# Substitutions in a minibinder designed against Caballeronia peptidase M35

The starting design was an 89-residue minibinder that lay against an exposed strand of peptidase M35 from Caballeronia. All structures and binding effects described here came from computation, and none was measured at the bench.

Target sequence (possibly a single domain): MERELFEVHSSMTNTIEGSSVIIDVNTERICPNMTNKEFREMAERLIGWANVLLRRRLDDLRRNDAKTKERMRKWFGRDDATTRAYLLDGFTKVSAVMSDLKPTHLIRVGSDEDRALGCAPNVNNLDGEAAHVCSPNIQNRRIAIGLQFCNVLTDYREFQDSRVSTLIHEVTHFGDTFASGDPRYVISTPLALWGQSNQDLALKNADSLAAFVIYDEKQP

Starting binder: MSKYEREKASLFEIADILILVVDDFFPEIDEVDISIKLSGGKVTVKAVLHVGGKKERLKVKFSKDLTLEEIEEILRVRVKELNEAYLAQ

Backbone model:
């Protein structure tokens, strides 16, 4: 399938009085197994569920009861006030981003939009990728959706990776939330055990942060 | 954020509105090519809708000073008209 390429012309006009600003957007099919309308309706539900779970975790962190301390210890090996404050601050920022997120912010990995975000595109890994973001590009908040998100992940799982946990994972990467990395993948019991032994890394690990939100929670 | 970055973000908001409006009227849409230009206080929206093996074209111009709600209303009218013409073929 061949696509017309569109260039974003923003850099040529941004400092000159009387100049123009231009954007170009192409909405090629995001997932091959559904229409973009079906995808965006699904995305609206997924974002909604993510927002509910984030609100619950923020409420938990504010109450700081024994169950919440156990959850912090499970994923990060710590339940002290410094860790709680870190998580509360970061998840407040994640929640703000997620609450403003729209279905049209989800784009296709390797699309013209993805390439225009200002990060180096990796179009050669479409089959092996669930999603990615351009961490410094906080003005556009695009999440690029890969084929694993479409074909492999289900909408929600209590104990494993899902489309919902992937969206949370990706929002933690933005530079103004957790600015997280990916030292360890796969929401699982081994991830929790790894986090208990690698606490500083776990607090900056996107899947550990996502697991803290969704693990052992029924679908909202 | 610079003036340029704010203006660019505003154009992406308009593109987002158009995409959702197109979804409402063309649920089988294959692809939309959108070009939006802000120049001289005017916003020009051009789109090519790929649907049913055809290309349907739209061009709309309006003041940059409109609210997003006013912009959405303009876009809904024009996309509805385009859909009516498309269905008449």

The binder's first strand paired with the target's, making backbone hydrogen bonds to target Val21, Ile23, Val25 and Thr27. Its first helix lay alongside, covering those side chains and reaching target Arg40 and Thr104. Each mutant was compared with the baseline, meaning the best design up to that point.

## Y4P, K8A, K37E and I71V

On the binder's first helix, Tyr4 touched target Asn14 and Val21, and Lys8 touched target Ile23. Binder Lys37, on the pairing strand, rested on target Ser20 and Ile22, while binder Ile71, in the second helix, had no lasting contact.

This mutant was less likely to bind, by the model, and had no reliable placement. Proline may have disturbed the helix and alanine offers less packing surface, but the four effects could not be separated.

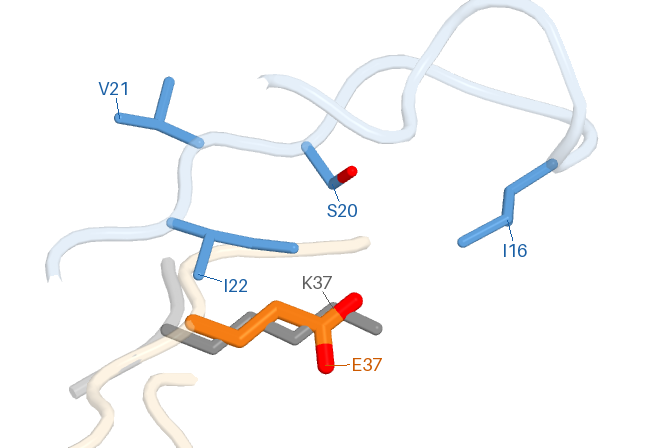
K37E near target Ser20, Val21 and Ile22, with the old side chain gray, the new one orange and target residues blue. Each close-up shows one of several predicted models, with close polar atoms joined by dashes; the description keeps to bonds found in a majority of the models.

## Y4K, E31R, V32L and D33H

Besides replacing binder Tyr4, this mutant changed three strand residues. Binder Glu31 and Asp33 had hydrogen-bonded to target Asn26, and binder Val32 had paired with target Thr27.

Predicted affinity fell. No dependable pose emerged, so the contacts could not identify a cause.

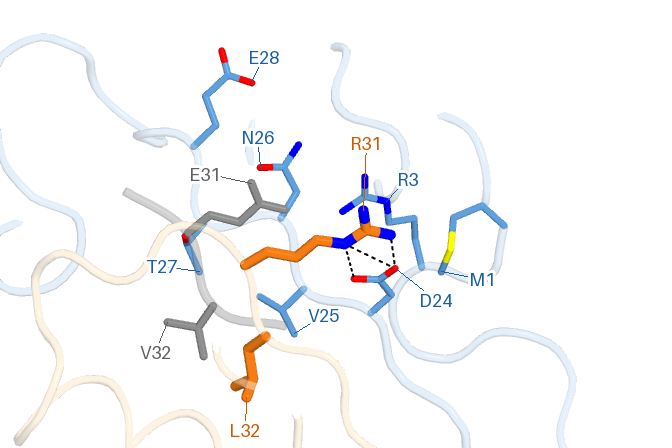
E31R and V32L beside target Asn26, Thr27 and Glu28.

## V32L

Here only binder Val32, the backbone partner of target Thr27, was replaced.

The mutant was predicted to bind more tightly and became the baseline. Leu32 kept the pairing and also packed against Thr27, so its longer reach probably helped. Binder Glu31 now sat against target Glu28, placing two negative charges together.

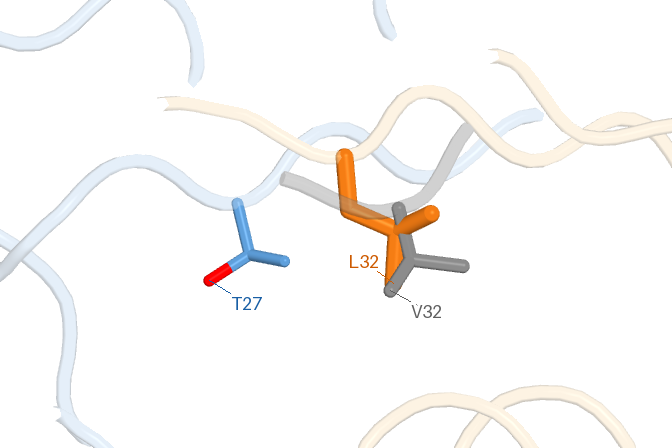
V32L beside target Thr27.

## Y4K and E31R

Binder Tyr4 lay on target Val21. Binder Glu31 hydrogen-bonded to target Asn26, close to the acidic target residues Glu28 and Asp112.

Predicted affinity rose sharply, and both substitutions were carried forward. Binder Arg31 formed salt bridges with both acids, while binder Lys4 only grazed the target. Turning repulsion into attraction was the likeliest explanation, although E31R was never tested alone.

The new baseline differed from the second mutant only in keeping binder Asp33, which implicated D33H in that earlier loss. Asp33 no longer hydrogen-bonded to target Asn26, so that bond was an unlikely reason.

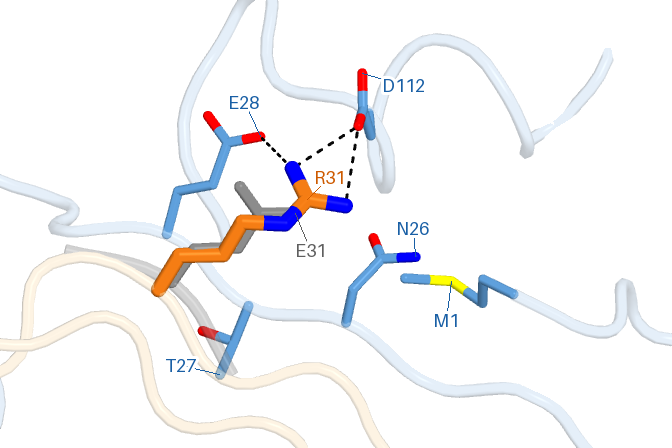
E31R with target Asn26, Glu28 and Asp112.

## S35H and K37V

Further along the strand, binder Ser35 hydrogen-bonded to target Asp24, and binder Lys37 touched target Ser20 and Ile22.

Predicted affinity held about level, and the baseline stayed. His35 kept the hydrogen bond and added packing, while Val37 touched only Ile22. Either both positions were tolerant or their effects canceled.

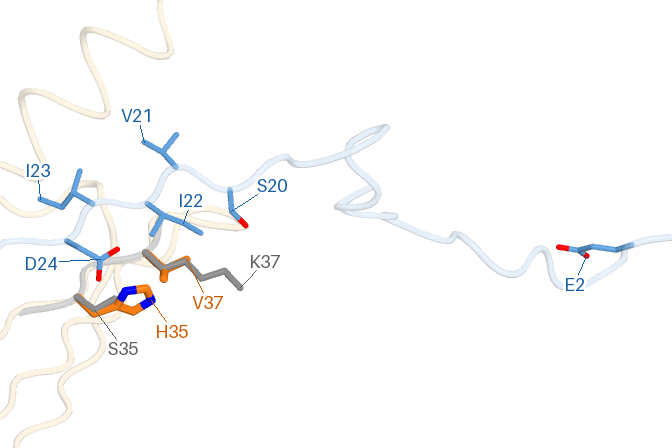
S35H and K37V opposite target Ser20, Ile22 and Asp24.

## D23E, E28Q, R31D and L38F

Binder Asp23, on the helix, formed a salt bridge with target Arg40, as did binder Glu28, in the loop, with target Arg29. Binder Arg31 held the acidic pair, and binder Leu38 paired with target Val21.

The mutant was predicted to bind far more weakly, and its pose shifted. Binder Glu23 and Phe38 preserved the Arg40 bridge and Val21 pairing, but Gln28 lost its hold on Arg29. Binder Asp31 put negative charge back beside target Glu28. The lost salt bridges plausibly drove the decline.

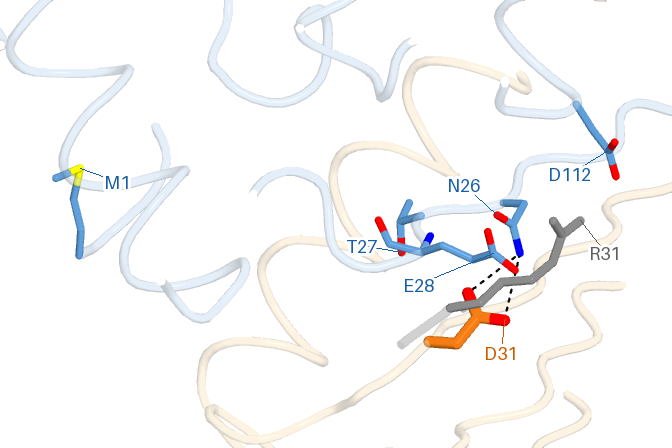
R31D near target Asn26, Glu28 and Asp112.

## S39K

Binder Ser39, at the end of the pairing strand, rested on target Ser20.

By the model, binding was about as likely as before, so the substitution was not kept. Lys39 also rested on Ser20 and found no charged partner, which may explain the indifference.

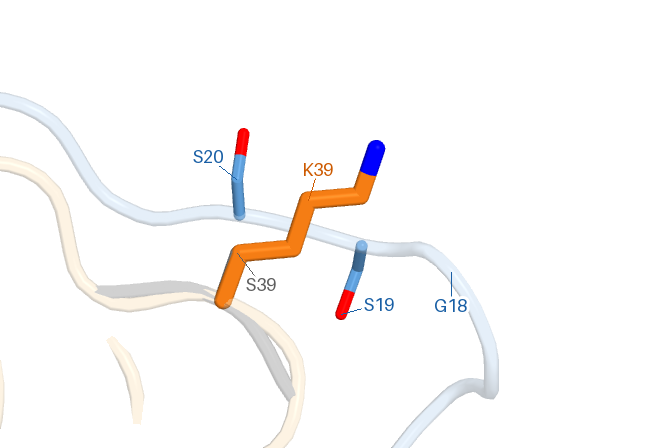
S39K beside target Gly18, Ser19 and Ser20.

## I29Q, D30F, R31G and D33N

Binder Ile29 brushed target Arg29, which binder Asp30 held through backbone pairing and a salt bridge. Binder Arg31 bridged the acidic pair, and binder Asp33 made only faint contact with target Val25 and Asn26.

Predicted affinity dropped steeply, with no convincing pose. The mutant removed both charged side chains at the strand's start, and flexible glycine may also have loosened the strand.

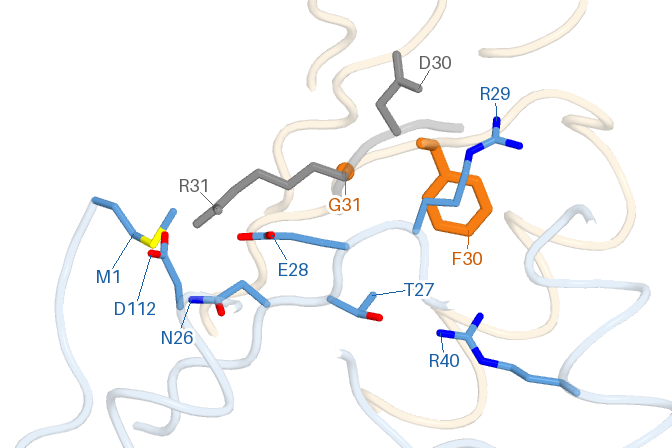
D30F and R31G near target Glu28, Arg29 and Asp112.

## S35H and S39K

These substitutions replaced the binder serines facing target Asp24 and Ser20.

There was no real change in predicted affinity, and the baseline stood. Binder His35 again bonded to Asp24, and Lys39 touched target Gly18 as well as Ser20. The extra contact apparently added little.

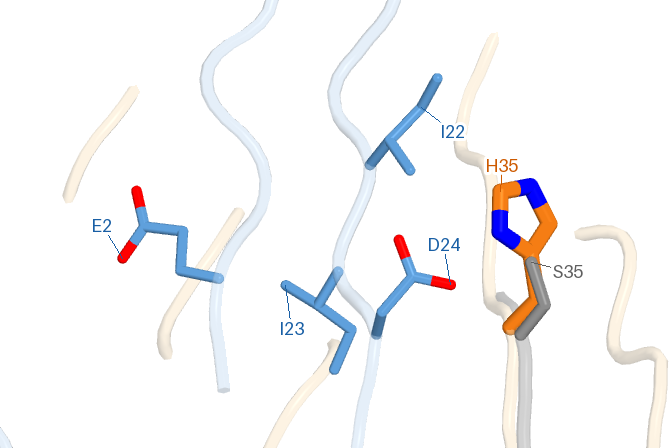
S35H near target Ile22 and Asp24.

## R31K and D33G

Binder Arg31 bridged target Glu28 and Asp112, whereas binder Asp33 scarcely met the target.

This mutant was much less likely to bind, by the model, which could not place it with confidence. Lysine keeps the charge but lacks arginine's broad guanidinium group, which suits bridging two acids. Glycine's poor fit to a strand could equally have been responsible.

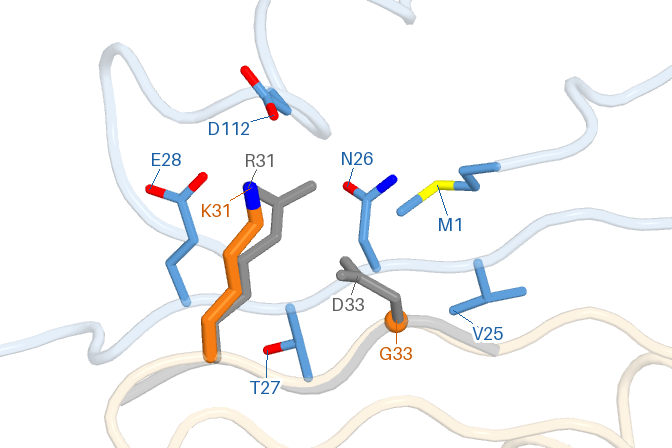
R31K and D33G near target Asn26, Glu28 and Asp112.

## L11Y and L32Y

Binder Leu11 packed from the helix onto target Val21 and Ile23, and binder Leu32 lay against target Thr27.

A large fall in predicted affinity followed, and the pose became uncertain. One or both tyrosines may have been too bulky or polar for the space the leucines filled.

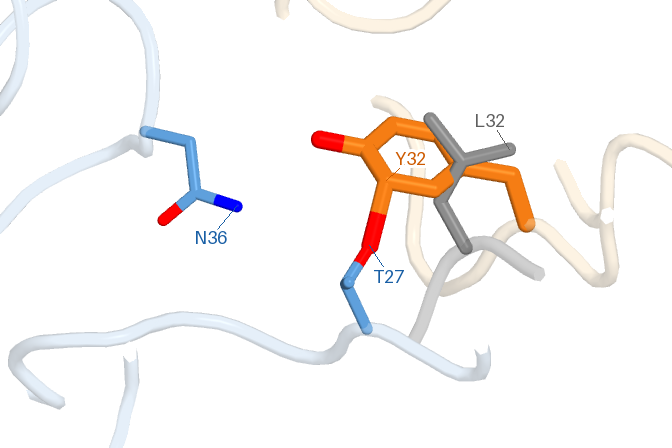
L32Y near target Thr27 and Asn36.

## F12D, I29A, S35H and K37V

Binder Phe12, on the helix, covered target Ile23 and Val25, and binder Ile29 brushed target Arg29. Binder Ser35 and Lys37 faced target Asp24 and Ile22, respectively.

The mutant was predicted to bind more tightly, and all four substitutions entered the baseline. Binder His35 and Val37 kept those partners, while Asp12 and Ala29 touched the target only lightly. Since S35H with K37V had been neutral, the gain probably involved F12D, I29A or the combination. The contacts did not explain it.

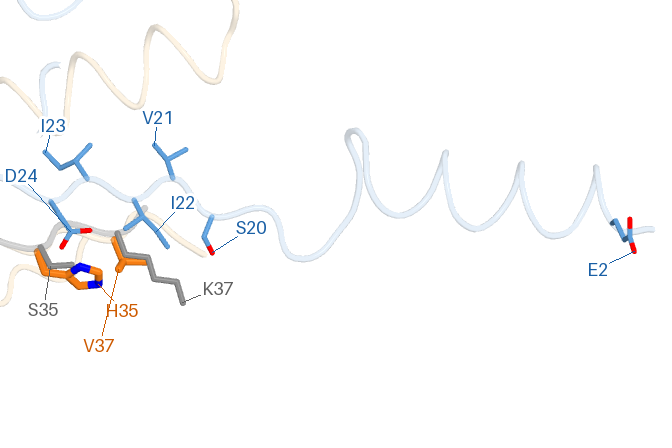
S35H and K37V across from target Ile22 and Asp24.

## S63D

Binder Ser63, on the third strand, made no persistent contact with the target.

Predicted affinity was essentially unchanged, and the serine stayed. Asp63 also remained clear of the target. A new backbone hydrogen bond between binder Pro27 and target Asn36 brought no evident benefit.

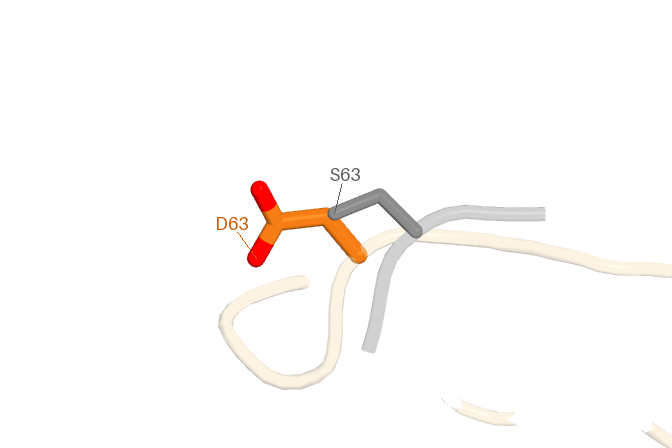
S63D, with no target residue close enough to draw.

## D30W and R31N

Binder Asp30 paired with target Arg29, next to binder Arg31 and its bridges to the acidic pair.

Binding became far less likely, by the model, and the binder sat differently. Trp30 now paired with target Thr27, and Asn31 reached target Asp24. The strand had slipped out of register, suggesting that the original residues helped fix its alignment.

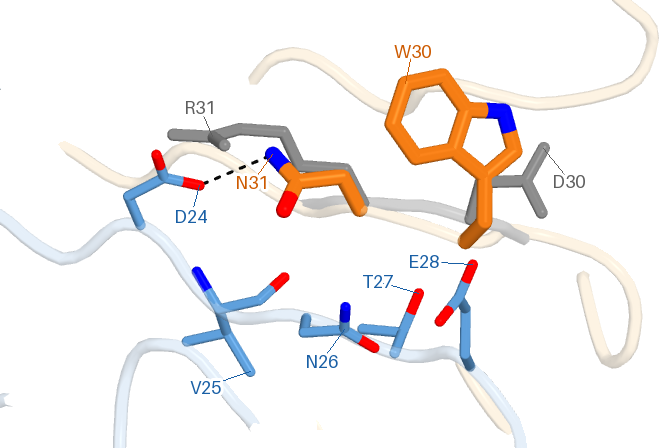
D30W and R31N along target Asp24, Thr27 and Glu28.

## S39V

In this baseline, binder Ser39 both touched and hydrogen-bonded to target Ser20.

The mutant was predicted to bind about as tightly and was not adopted. Val39 kept the packing without the hydrogen bond, so that bond seemed dispensable.

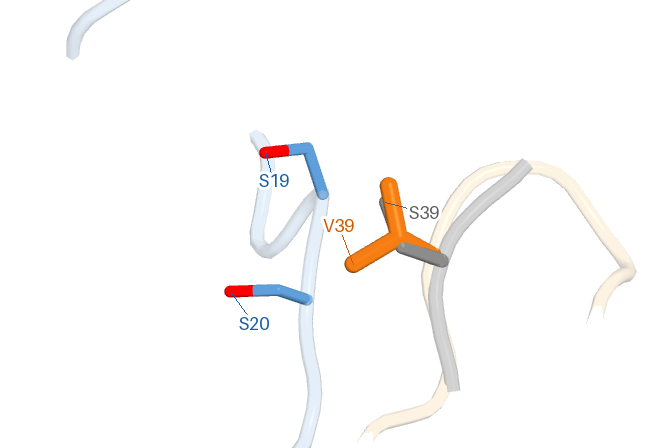
S39V beside target Ser19 and Ser20.

## K8I, D30T, L32V and S39K

Binder Lys8 lay on target Ile23. Binder Asp30, Leu32 and Ser39 met target Arg29, Thr27 and Ser20, respectively.

Predicted affinity fell heavily, and the pose changed. Binder Thr30 paired with target Thr27 and binder Val32 with target Val25, a slip of two residues. Binder Ile8 moved to target Thr15, and Lys39 merely grazed target Glu17. Both slipped mutants lacked Asp30, making its loss a suspect, though Arg31 alone evidently could not hold the register.

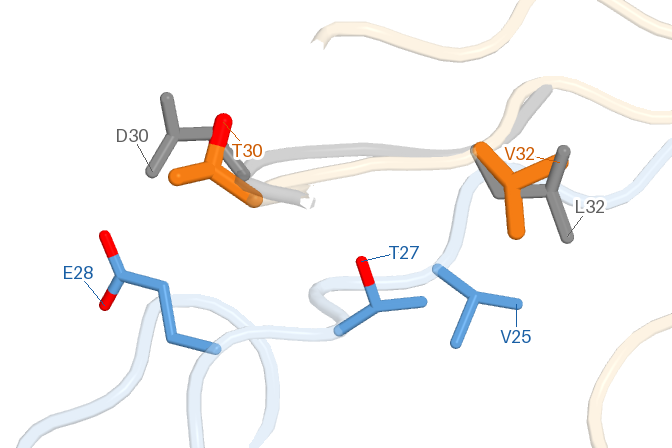
D30T and L32V along target Val25, Thr27 and Glu28.

## E7D, D16N, D30L and S39G

On the helix, binder Glu7 touched target Val21, while binder Asp16 bridged target Lys102 and hydrogen-bonded to target Thr104. Binder Asp30 and Ser39 held opposite ends of the pairing strand, at target Arg29 and Ser20.

The mutant was predicted to bind much more weakly and had no trustworthy pose. Removing the charges of Asp16 and Asp30 was a plausible cause, but neither was isolated.

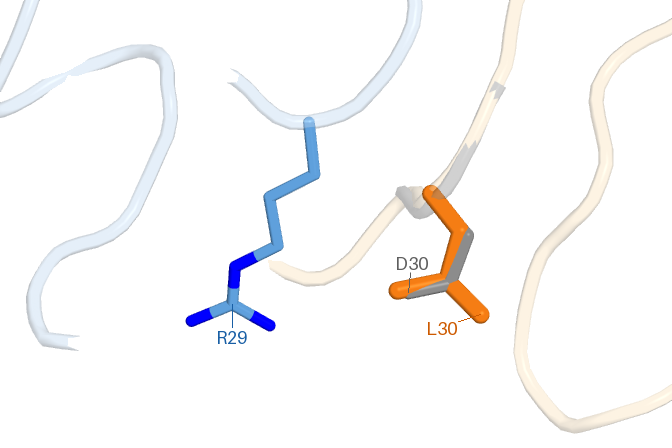
D30L near target Arg29.

## The final design and what the target favors

The best design overall carried Y4K, F12D, I29A, E31R, V32L, S35H and K37V. It had a confidently modelled interface and was predicted to bind far more tightly than the start.

Final binder: MSKKEREKASLDEIADILILVVDDFFPEADRLDIHIVLSGGKVTVKAVLHVGGKKERLKVKFSKDLTLEEIEEILRVRVKELNEAYLAQ

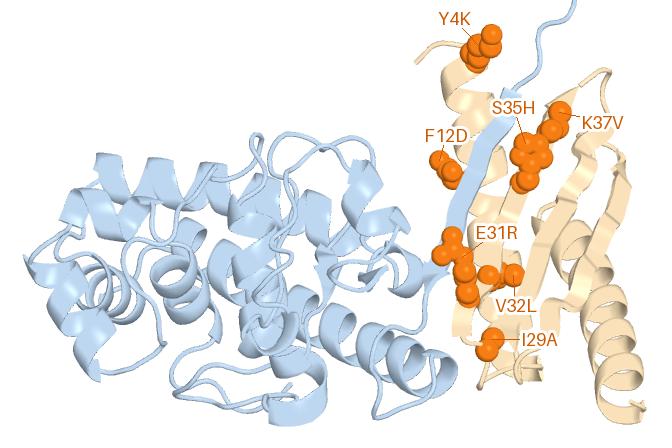
The final complex, with the target pale blue, the binder pale orange and side chains differing from the start as orange spheres.

The predictions favored a continuous strand pairing, with binder positions 30, 32, 34, 36 and 38 opposite target Arg29, Thr27, Val25, Ile23 and Val21. Leucine suited binder position 32 better than valine, and binder Leu11 supplied aliphatic cover for target Val21 and Ile23.

They also favored matched charges around that strand: binder Arg31 facing target Glu28 and Asp112, with binder Asp30 near target Arg29. Binder Asp16 and Asp23 met target Lys102 and Arg40, though their separate worth was untested. Binder positions 35, 37, 39 and 63 allowed some variation, and neither 4 nor 12 needed an aromatic ring.

The changes to avoid, by the model, were an acid at binder position 31, tyrosines at 11 and 32 together, and probably glycine within the pairing strand. Every mutant that replaced binder Asp30, Arg31 or Asp33 lost predicted affinity. Those substitutions always came with others, but the results favored keeping all three.